Client: The target is the araC/xylS-type HTH domain of the Escherichia coli transcriptional activator FapR: ERIVTLLFSDLTRKWKLSDIAEEMHISEISVRKRLEQECLNFNQLILDVRMNQAAKFIIRSDHQIGMIASLVGYTSVSYFIKTFKEYYGVTPKKFEIG

The starting minibinder is: SPEEAAERRREIQERYQRSMEKIADAFAEALREVRSAEEFKKLRERLRTLVQEAMEDYKREMEEVARSQ

Predicted starting complex, target first:
Amino acid sequence: ERIVTLLFSDLTRKWKLSDIAEEMHISEISVRKRLEQECLNFNQLILDVRMNQAAKFIIRSDHQIGMIASLVGYTSVSYFIKTFKEYYGVTPKKFEIG
Amino acid sequence: SPEEAAERRREIQERYQRSMEKIADAFAEALREVRSAEEFKKLRERLRTLVQEAMEDYKREMEEVARSQ
């Protein structure tokens, strides 16, 4: 999906529909129609992309959890941890260590 | 021996890390390919299952090492 690829290119950006439209050189109405045609929720796509990259950072042990939260676009580490746990069923620390 | 147990624990940890990396890489590839809410839902369910299975395998293997002490 072209929208998903764009989201992966800049994980820290606060993507809005207008940003997607600008990068893709189409109208916001067209972006919304593409999402609706595929029955996709924009905020859910952002969550999926961010959680995927967070998992990769965590497994590679490249950074502390607080830094990983920032790298994938979260300003609150506690909110990141809660969100990660809801998404994967385990905390970032448990995910890292097993 | 304590040295044998430590080496087995390290091997189990490395296997766990490789499994989780493969799961995350496959998930990233799938995110670029799926096109419907139903496919995304199935992908997320599959992801959750794979993660849980890897963690359960890790736990079982570590308990086996502890028991063999």
């Amino acid at each position: 999906e072209r929208i998903v690829t764009l989201l992966f290119s800049d994980l820290t950006r606060k993507w809005k529909l207008s940003d997607i439209a600008e990068e893709m050189h189409i109208s916001e109405i067209s972006v919304r129609k593409r999402l609706e045609q595929e029955c996709l929720n924009f905020n859910q796509l952002i969550l999926d992309v961010r959680m995927n990259q967070a998992a990769k950072f965590i497994i590679r042990s490249d950074h502390q959890i607080g830094m990983i939260a920032s790298l994938v676009g979260y300003t609150s580490v506690s909110y990141f941890i809660k969100t990660f746990k809801e998404y994967y069923g385990v905390t970032p620390k448990k995910f890292e260590i097993g | 021996s304590p040295e044998e147990a430590a080496e087995r624990r390290r091997e189990i940890q490395e296997r766990y890390q490789r499994s989780m990396e493969k799961i995350a890489d496959a998930f990233a590839e799938a995110l670029r390919e799926v096109r419907s809410a139903e496919e995304f839902k199935k992908l997320r369910e599959r992801l959750r299952t794979l993660v849980q299975e890897a963690m359960e395998d890790y736990k079982r293997e570590m308990e086996e090492v502890a028991r063999s002490q």

Consultant: The structures and outcomes here are predictions from a model, not measurements, and real binding may differ.

Client: The first round pairs A24R with R48K. Binder A24, in helix 1, lies against target K56 and has a backbone hydrogen bond to N52. Binder R48, in helix 2, hydrogen-bonds to the target backbone at E86 and Y87 and touches Y88 and G89. What happens?

Consultant: The variant scores far below the starting design, which remains the incumbent. No reliable bound arrangement emerges, so there are no new contacts to interpret, and either mutation could be responsible.

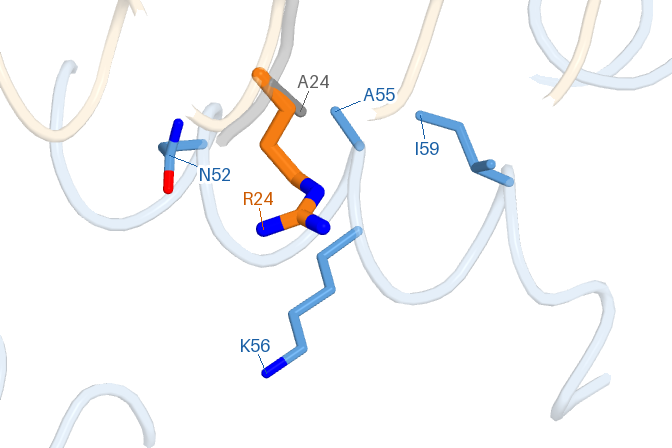
A24R near target N52, A55, K56 and I59, with the old side chain gray, the new one orange and target residues blue. Each close-up shows one of several predicted models, with close polar atoms joined by dashes; the discussion ignores those that don't recur across predictions.

Client: What about R44H with Q52N, both in helix 2? Binder R44 touches target Q44 and forms a salt bridge with D48, while binder Q52 has no lasting contact.

Consultant: Binding is predicted to be far weaker. The histidine touches target Y87 and hydrogen-bonds to its backbone, but the salt bridge is gone. A shorter, mostly neutral side chain probably suits the acidic D48 poorly, though Q52N may contribute.

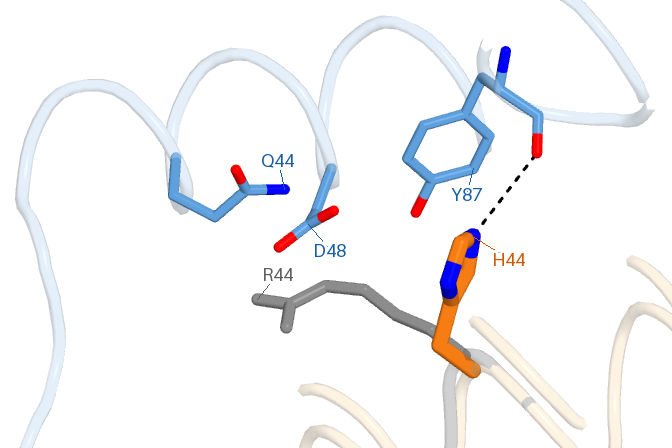
R44H with target Q44, D48 and Y87.

Client: And R48W alone, replacing the arginine that bonds to the backbone of target E86 and Y87?

Consultant: It scores far below the incumbent, and the binder cannot be placed with confidence. Arginine's flexible reach and hydrogen-bond donors likely suit those backbone carbonyls in a way a rigid indole cannot match.

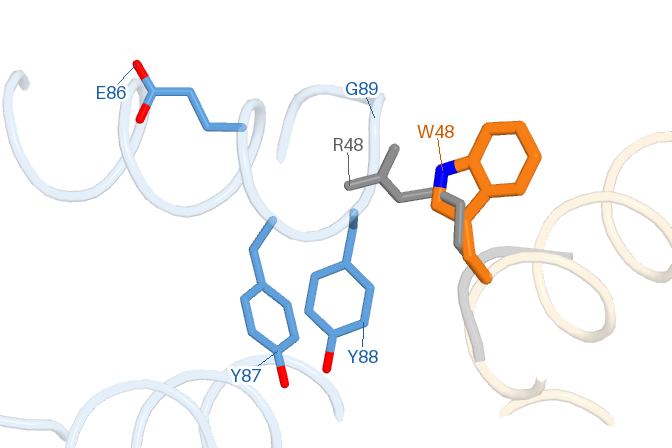
R48W with target E86, Y87, Y88 and G89.

Client: M20Y changes a helix 1 methionine that rests on target I59 and F95. How does it fare?

Consultant: It is predicted to bind far more weakly. Tyrosine keeps both partners and adds target A55, but contacts shift elsewhere: binder Y16 trades target G98 for I59, and binder F27 leaves target Y87. The stiff, polar-tipped ring may fit this hydrophobic patch only by disturbing the helix's seating.

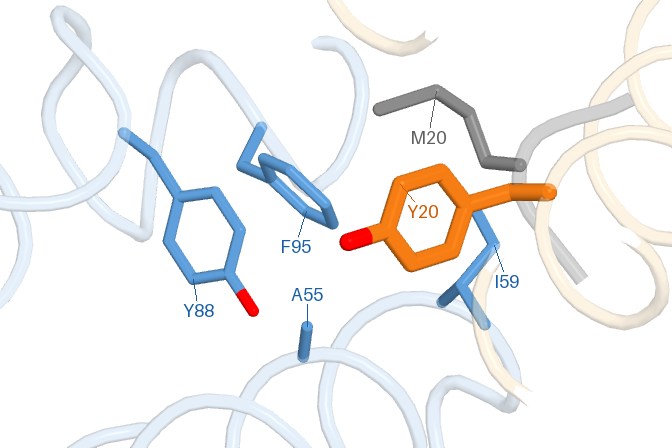
M20Y with target A55, I59, Y88 and F95.

Client: Next is A37G, at the start of helix 2. The alanine touches target C39 and shares a backbone-to-backbone hydrogen bond with E38.

Consultant: This scores above the incumbent and takes its place. Glycine keeps the bond to target E38 and gives up the C39 contact. The contacts don't explain the gain, though glycine's backbone freedom might help the helix end settle.

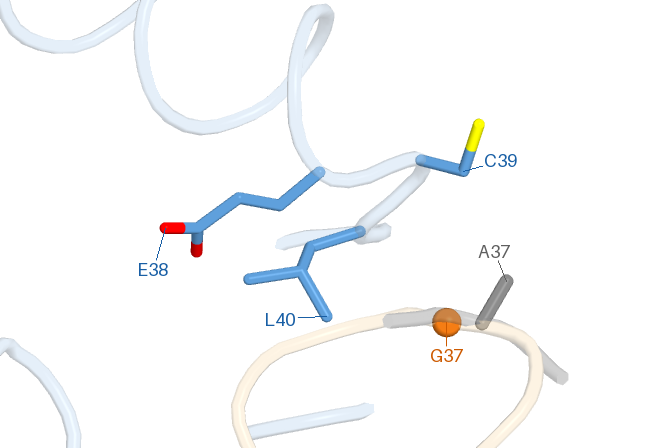
A37G with target E38, C39 and L40.

Client: With G37 carried forward, what do E21R and L47F do? Binder E21, in helix 1, now touches target I59, and binder L47, in helix 2, touches target Y88.

Consultant: Together they score far below the incumbent. The arginine still meets target I59, but the phenylalanine finds no stable partner. Lost packing on target Y88 could be the cost, as could a positive charge near target K56 and R60.

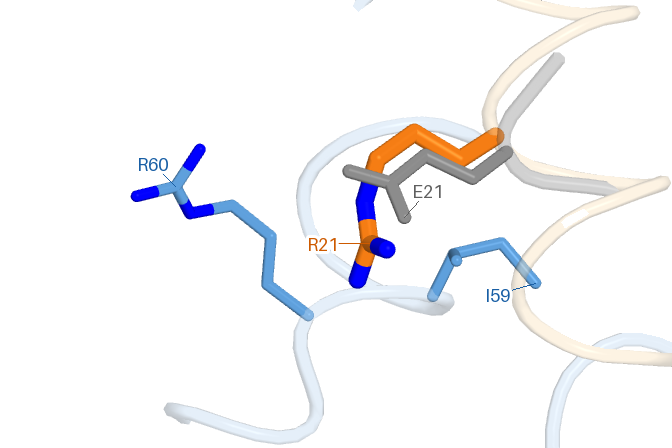
E21R with target I59 and R60.

Client: F27V and R32K both fall in helix 1. The phenylalanine lies against target N52 and Y87, and the arginine against target F8.

Consultant: That pair is predicted to bind more weakly. Valine only grazes target N52, while lysine keeps F8 and makes a backbone hydrogen bond to R2. The smaller valine may leave a gap, but its effect isn't isolated.

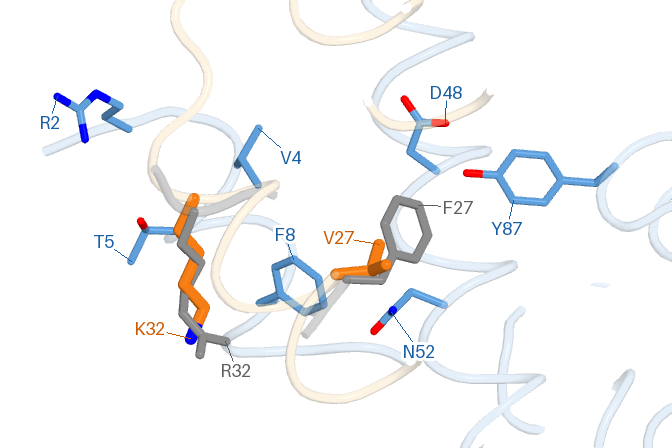
R32K and F27V with target R2, V4, T5, F8, D48, N52 and Y87.

Client: How about Q13I with L31V, in the same helix? The glutamine hydrogen-bonds to the backbone of target I97, and the leucine contacts target F8, D48 and N52.

Consultant: The result is about level with the incumbent, which stays. Isoleucine makes no lasting contact, and valine sits against target V4 and F8. Binder D25 also gains a salt bridge with target R60, so gains and losses may cancel.

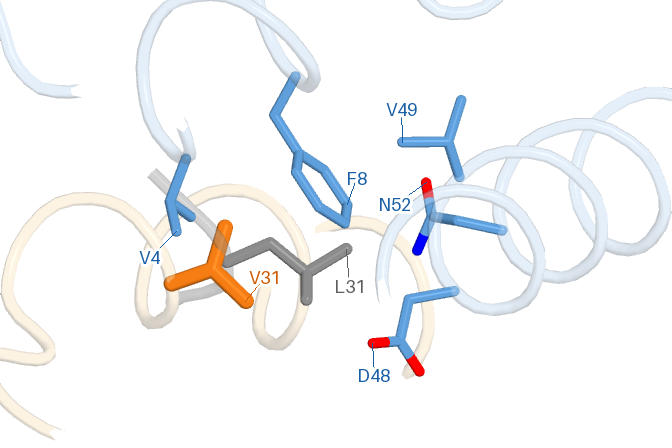
L31V with target V4, F8, D48, V49 and N52.

Client: And Q13I by itself, replacing that same partner of target I97?

Consultant: Alone, it scores below the incumbent. Isoleucine's side chain cannot hydrogen-bond and again has no steady partner, so the glutamine's bond probably matters. This also suggests that L31V offsets the loss in the previous round.

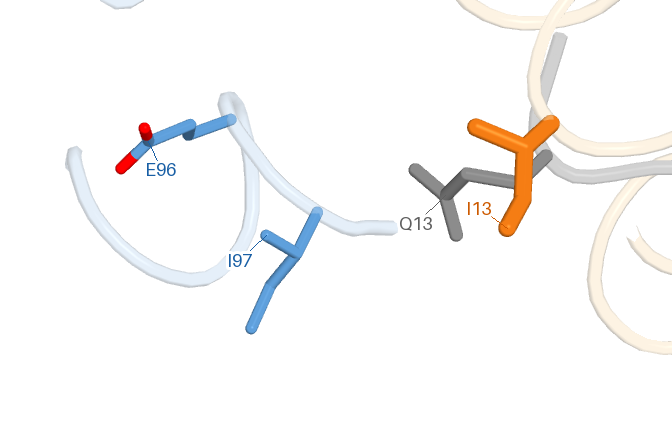
Q13I with target E96 and I97.

Client: The next round combines D25W and F27H in helix 1. The aspartate forms a salt bridge with target K56, and the phenylalanine touches target N52 and Y87.

Consultant: Predicted binding is essentially unchanged, and neither mutation is kept. Tryptophan lies along target K56, while histidine touches N52 and hydrogen-bonds to Y87. The new packing and polar contact may roughly repay the lost salt bridge.

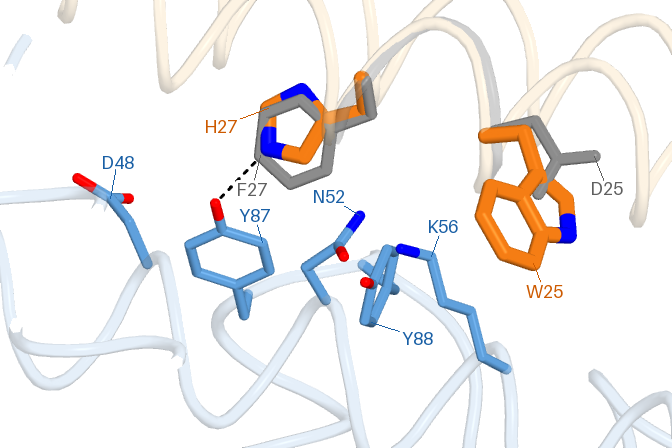
F27H and D25W with target D48, N52, K56, Y87 and Y88.

Client: What of L31I with L47F? Binder L31 contacts target F8, D48 and N52, and binder L47 contacts target Y88.

Consultant: This variant scores far below the incumbent. Isoleucine keeps target F8 and D48 but loses N52, and phenylalanine stays on Y88. Both rounds containing L47F fare badly, hinting that the ring fits poorly, although neither tests it alone.

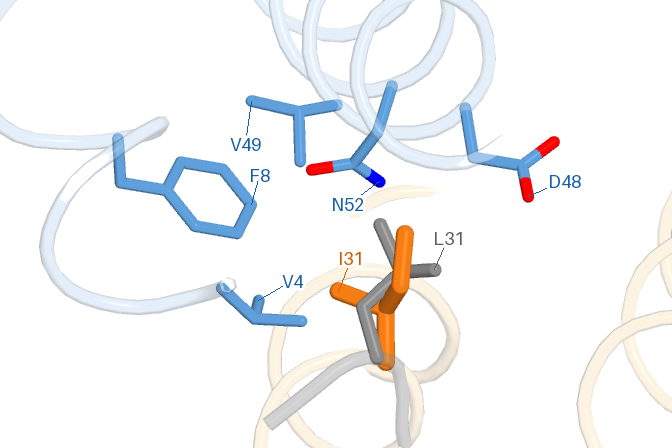
L31I with target V4, F8, D48, V49 and N52.

Client: Then S36R with R48V? Binder S36, in the loop, just brushes target E38 and L40. Binder R48 now bonds to the backbone of target Y88 and rests on Y88 and G89.

Consultant: The design is predicted to bind far more weakly. The new arginine only skims target Q37, E38 and L40, and valine scarcely reaches Y87. Losing the backbone bond is the likelier cause, since every variant replacing binder R48, even with lysine, does badly.

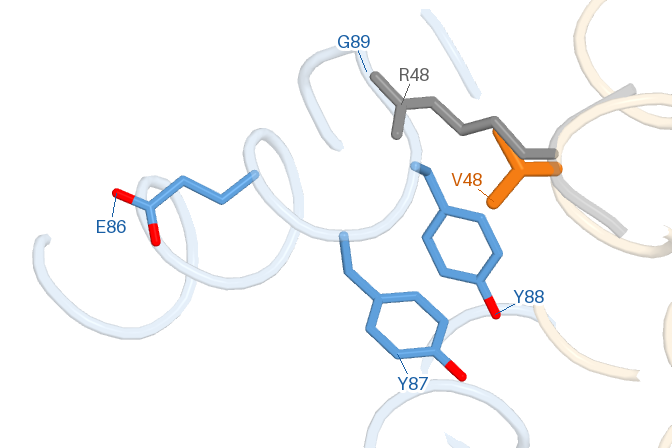
R48V with target E86, Y87, Y88 and G89.

Client: Consider E21L with L31S. The glutamate touches target I59, and the leucine being replaced touches target F8, D48 and N52.

Consultant: Predicted binding is tighter, and both mutations join the incumbent. Binder L21 spreads across target K56, I59 and R60, while binder S31 keeps only target F8. Leucine plausibly suits I59 and the greasy stems of its basic neighbours, but the credit can't be divided between the mutations.

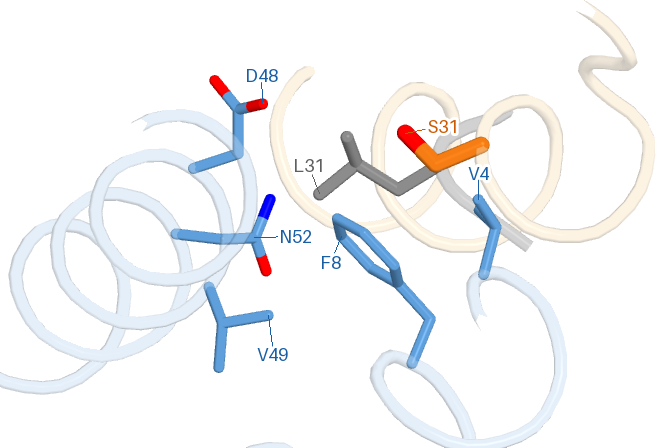
L31S with target V4, F8, D48, V49 and N52.

Client: From there, what about R32E and R35K? Binder R32 now has backbone hydrogen bonds with target R2 and T5 and lies on T5 and F8. Binder R35, in the loop, grazes target R2 and E38.

Consultant: They score about the same as the incumbent and aren't kept. Glutamate retains only packing on target T5, and lysine brushes the same residues as before. This edge of the interface seems tolerant, even of a charge reversal.

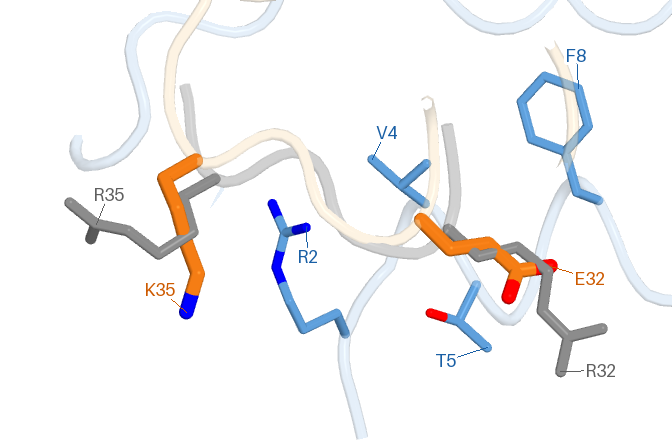
R32E and R35K with target R2, V4, T5 and F8.

Client: And M20L with D25E? The methionine sits on target I59 and F95, and the aspartate pairs with target K56.

Consultant: Predicted binding hardly moves, so the incumbent stands. Leucine keeps both hydrophobic partners, and glutamate forms its salt bridge with target R60 instead. Each mutation preserves the local chemistry, which may explain why leucine is tolerated where tyrosine is not.

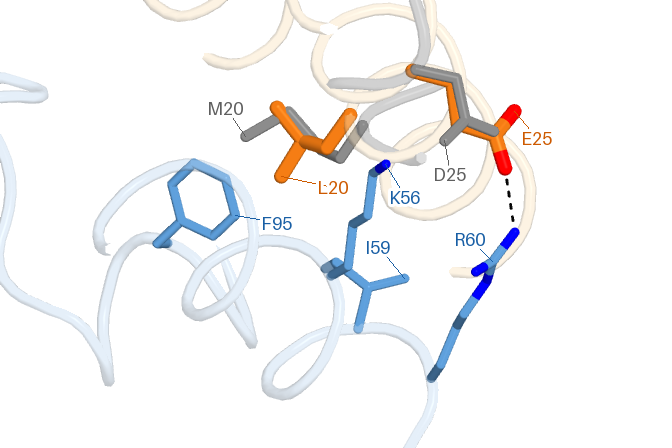
M20L and D25E with target K56, I59, R60 and F95.

Client: L47R and M55W come together in helix 2. The leucine now touches target Y87 and Y88, and the methionine touches target V90, K94 and G98.

Consultant: The pair scores far below the incumbent, with no dependable model of the complex. A charge in place of hydrophobic packing, or a bulky ring in place of a flexible chain, could be disruptive, but there are no contacts to decide between them.

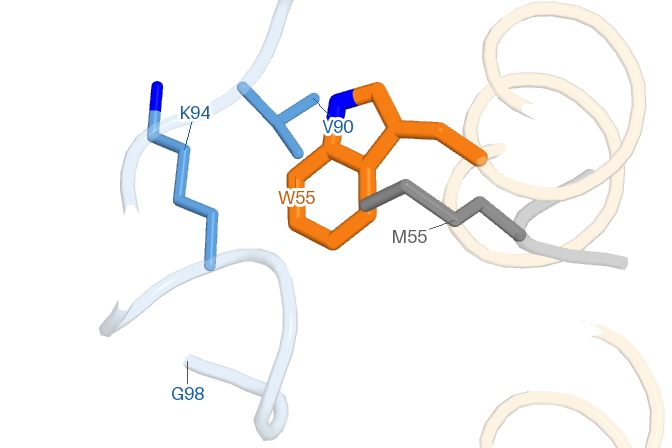
M55W with target V90, K94 and G98.

Client: What do A24L and A28Q do in helix 1? Binder A24 touches target K56 and has its backbone bond to N52, while binder A28 lightly brushes target F8, L11 and N52.

Consultant: This design is predicted to bind more tightly and becomes the incumbent. Leucine keeps the backbone bond and nestles among target A55, K56, Y88 and F95. Glutamine lies on target F8 and L11, hydrogen-bonding to K56 and the F8 backbone. Both seem to fill space the alanines leave open, though neither is tested alone.

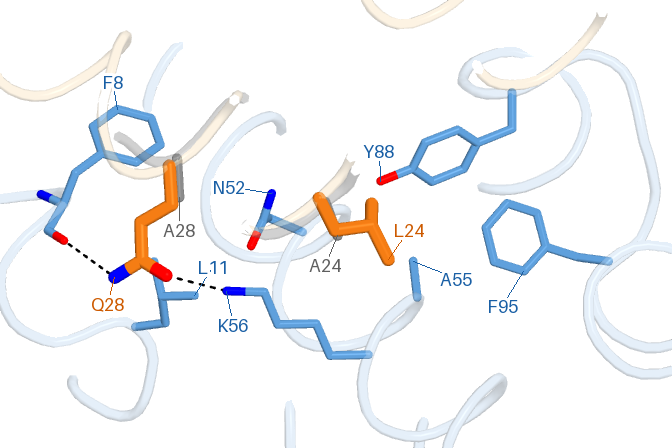
A24L and A28Q with target F8, L11, N52, A55, K56, Y88 and F95.

Client: Which design is best overall?

Consultant: That one, carrying E21L, A24L, A28Q, L31S and A37G. It scores far above the start, and its interface is confidently predicted. Its sequence is: SPEEAAERRREIQERYQRSMLKILDAFQEASREVRSGEEFKKLRERLRTLVQEAMEDYKREMEEVARSQ

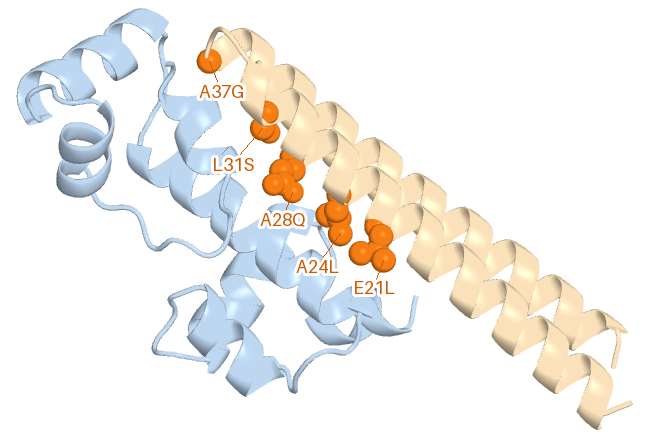
The final complex, with the target pale blue, the binder pale orange and side chains that differ from the start as orange spheres.

Client: So what does this target want from a binder?

Consultant: The predictions favor aliphatic side chains over target A55, I59 and F95: methionine or leucine at binder position 20, and leucines at 21 and 24. On helix 2, they favor keeping L47 against target Y87 and Y88, and M55 against target V90 and K94.

Around that core they favor specific polar partners: binder R48 and Q13 for the target backbone near Y88 and I97, binder R44 for target D48, and binder Q28 for target F8 and K56. Glycine is preferred to alanine at binder position 37, and serine or valine is accommodated at 31. Binder positions 25, 32 and 35 look more forgiving.

They disfavor replacing binder R48, removing the Q13 hydrogen bond, or putting tyrosine at 20. From paired mutations only, and so less certainly, they also argue against histidine at 44, phenylalanine at 47, tryptophan at 55, valine at 27, and arginine at 21, 24 or 47.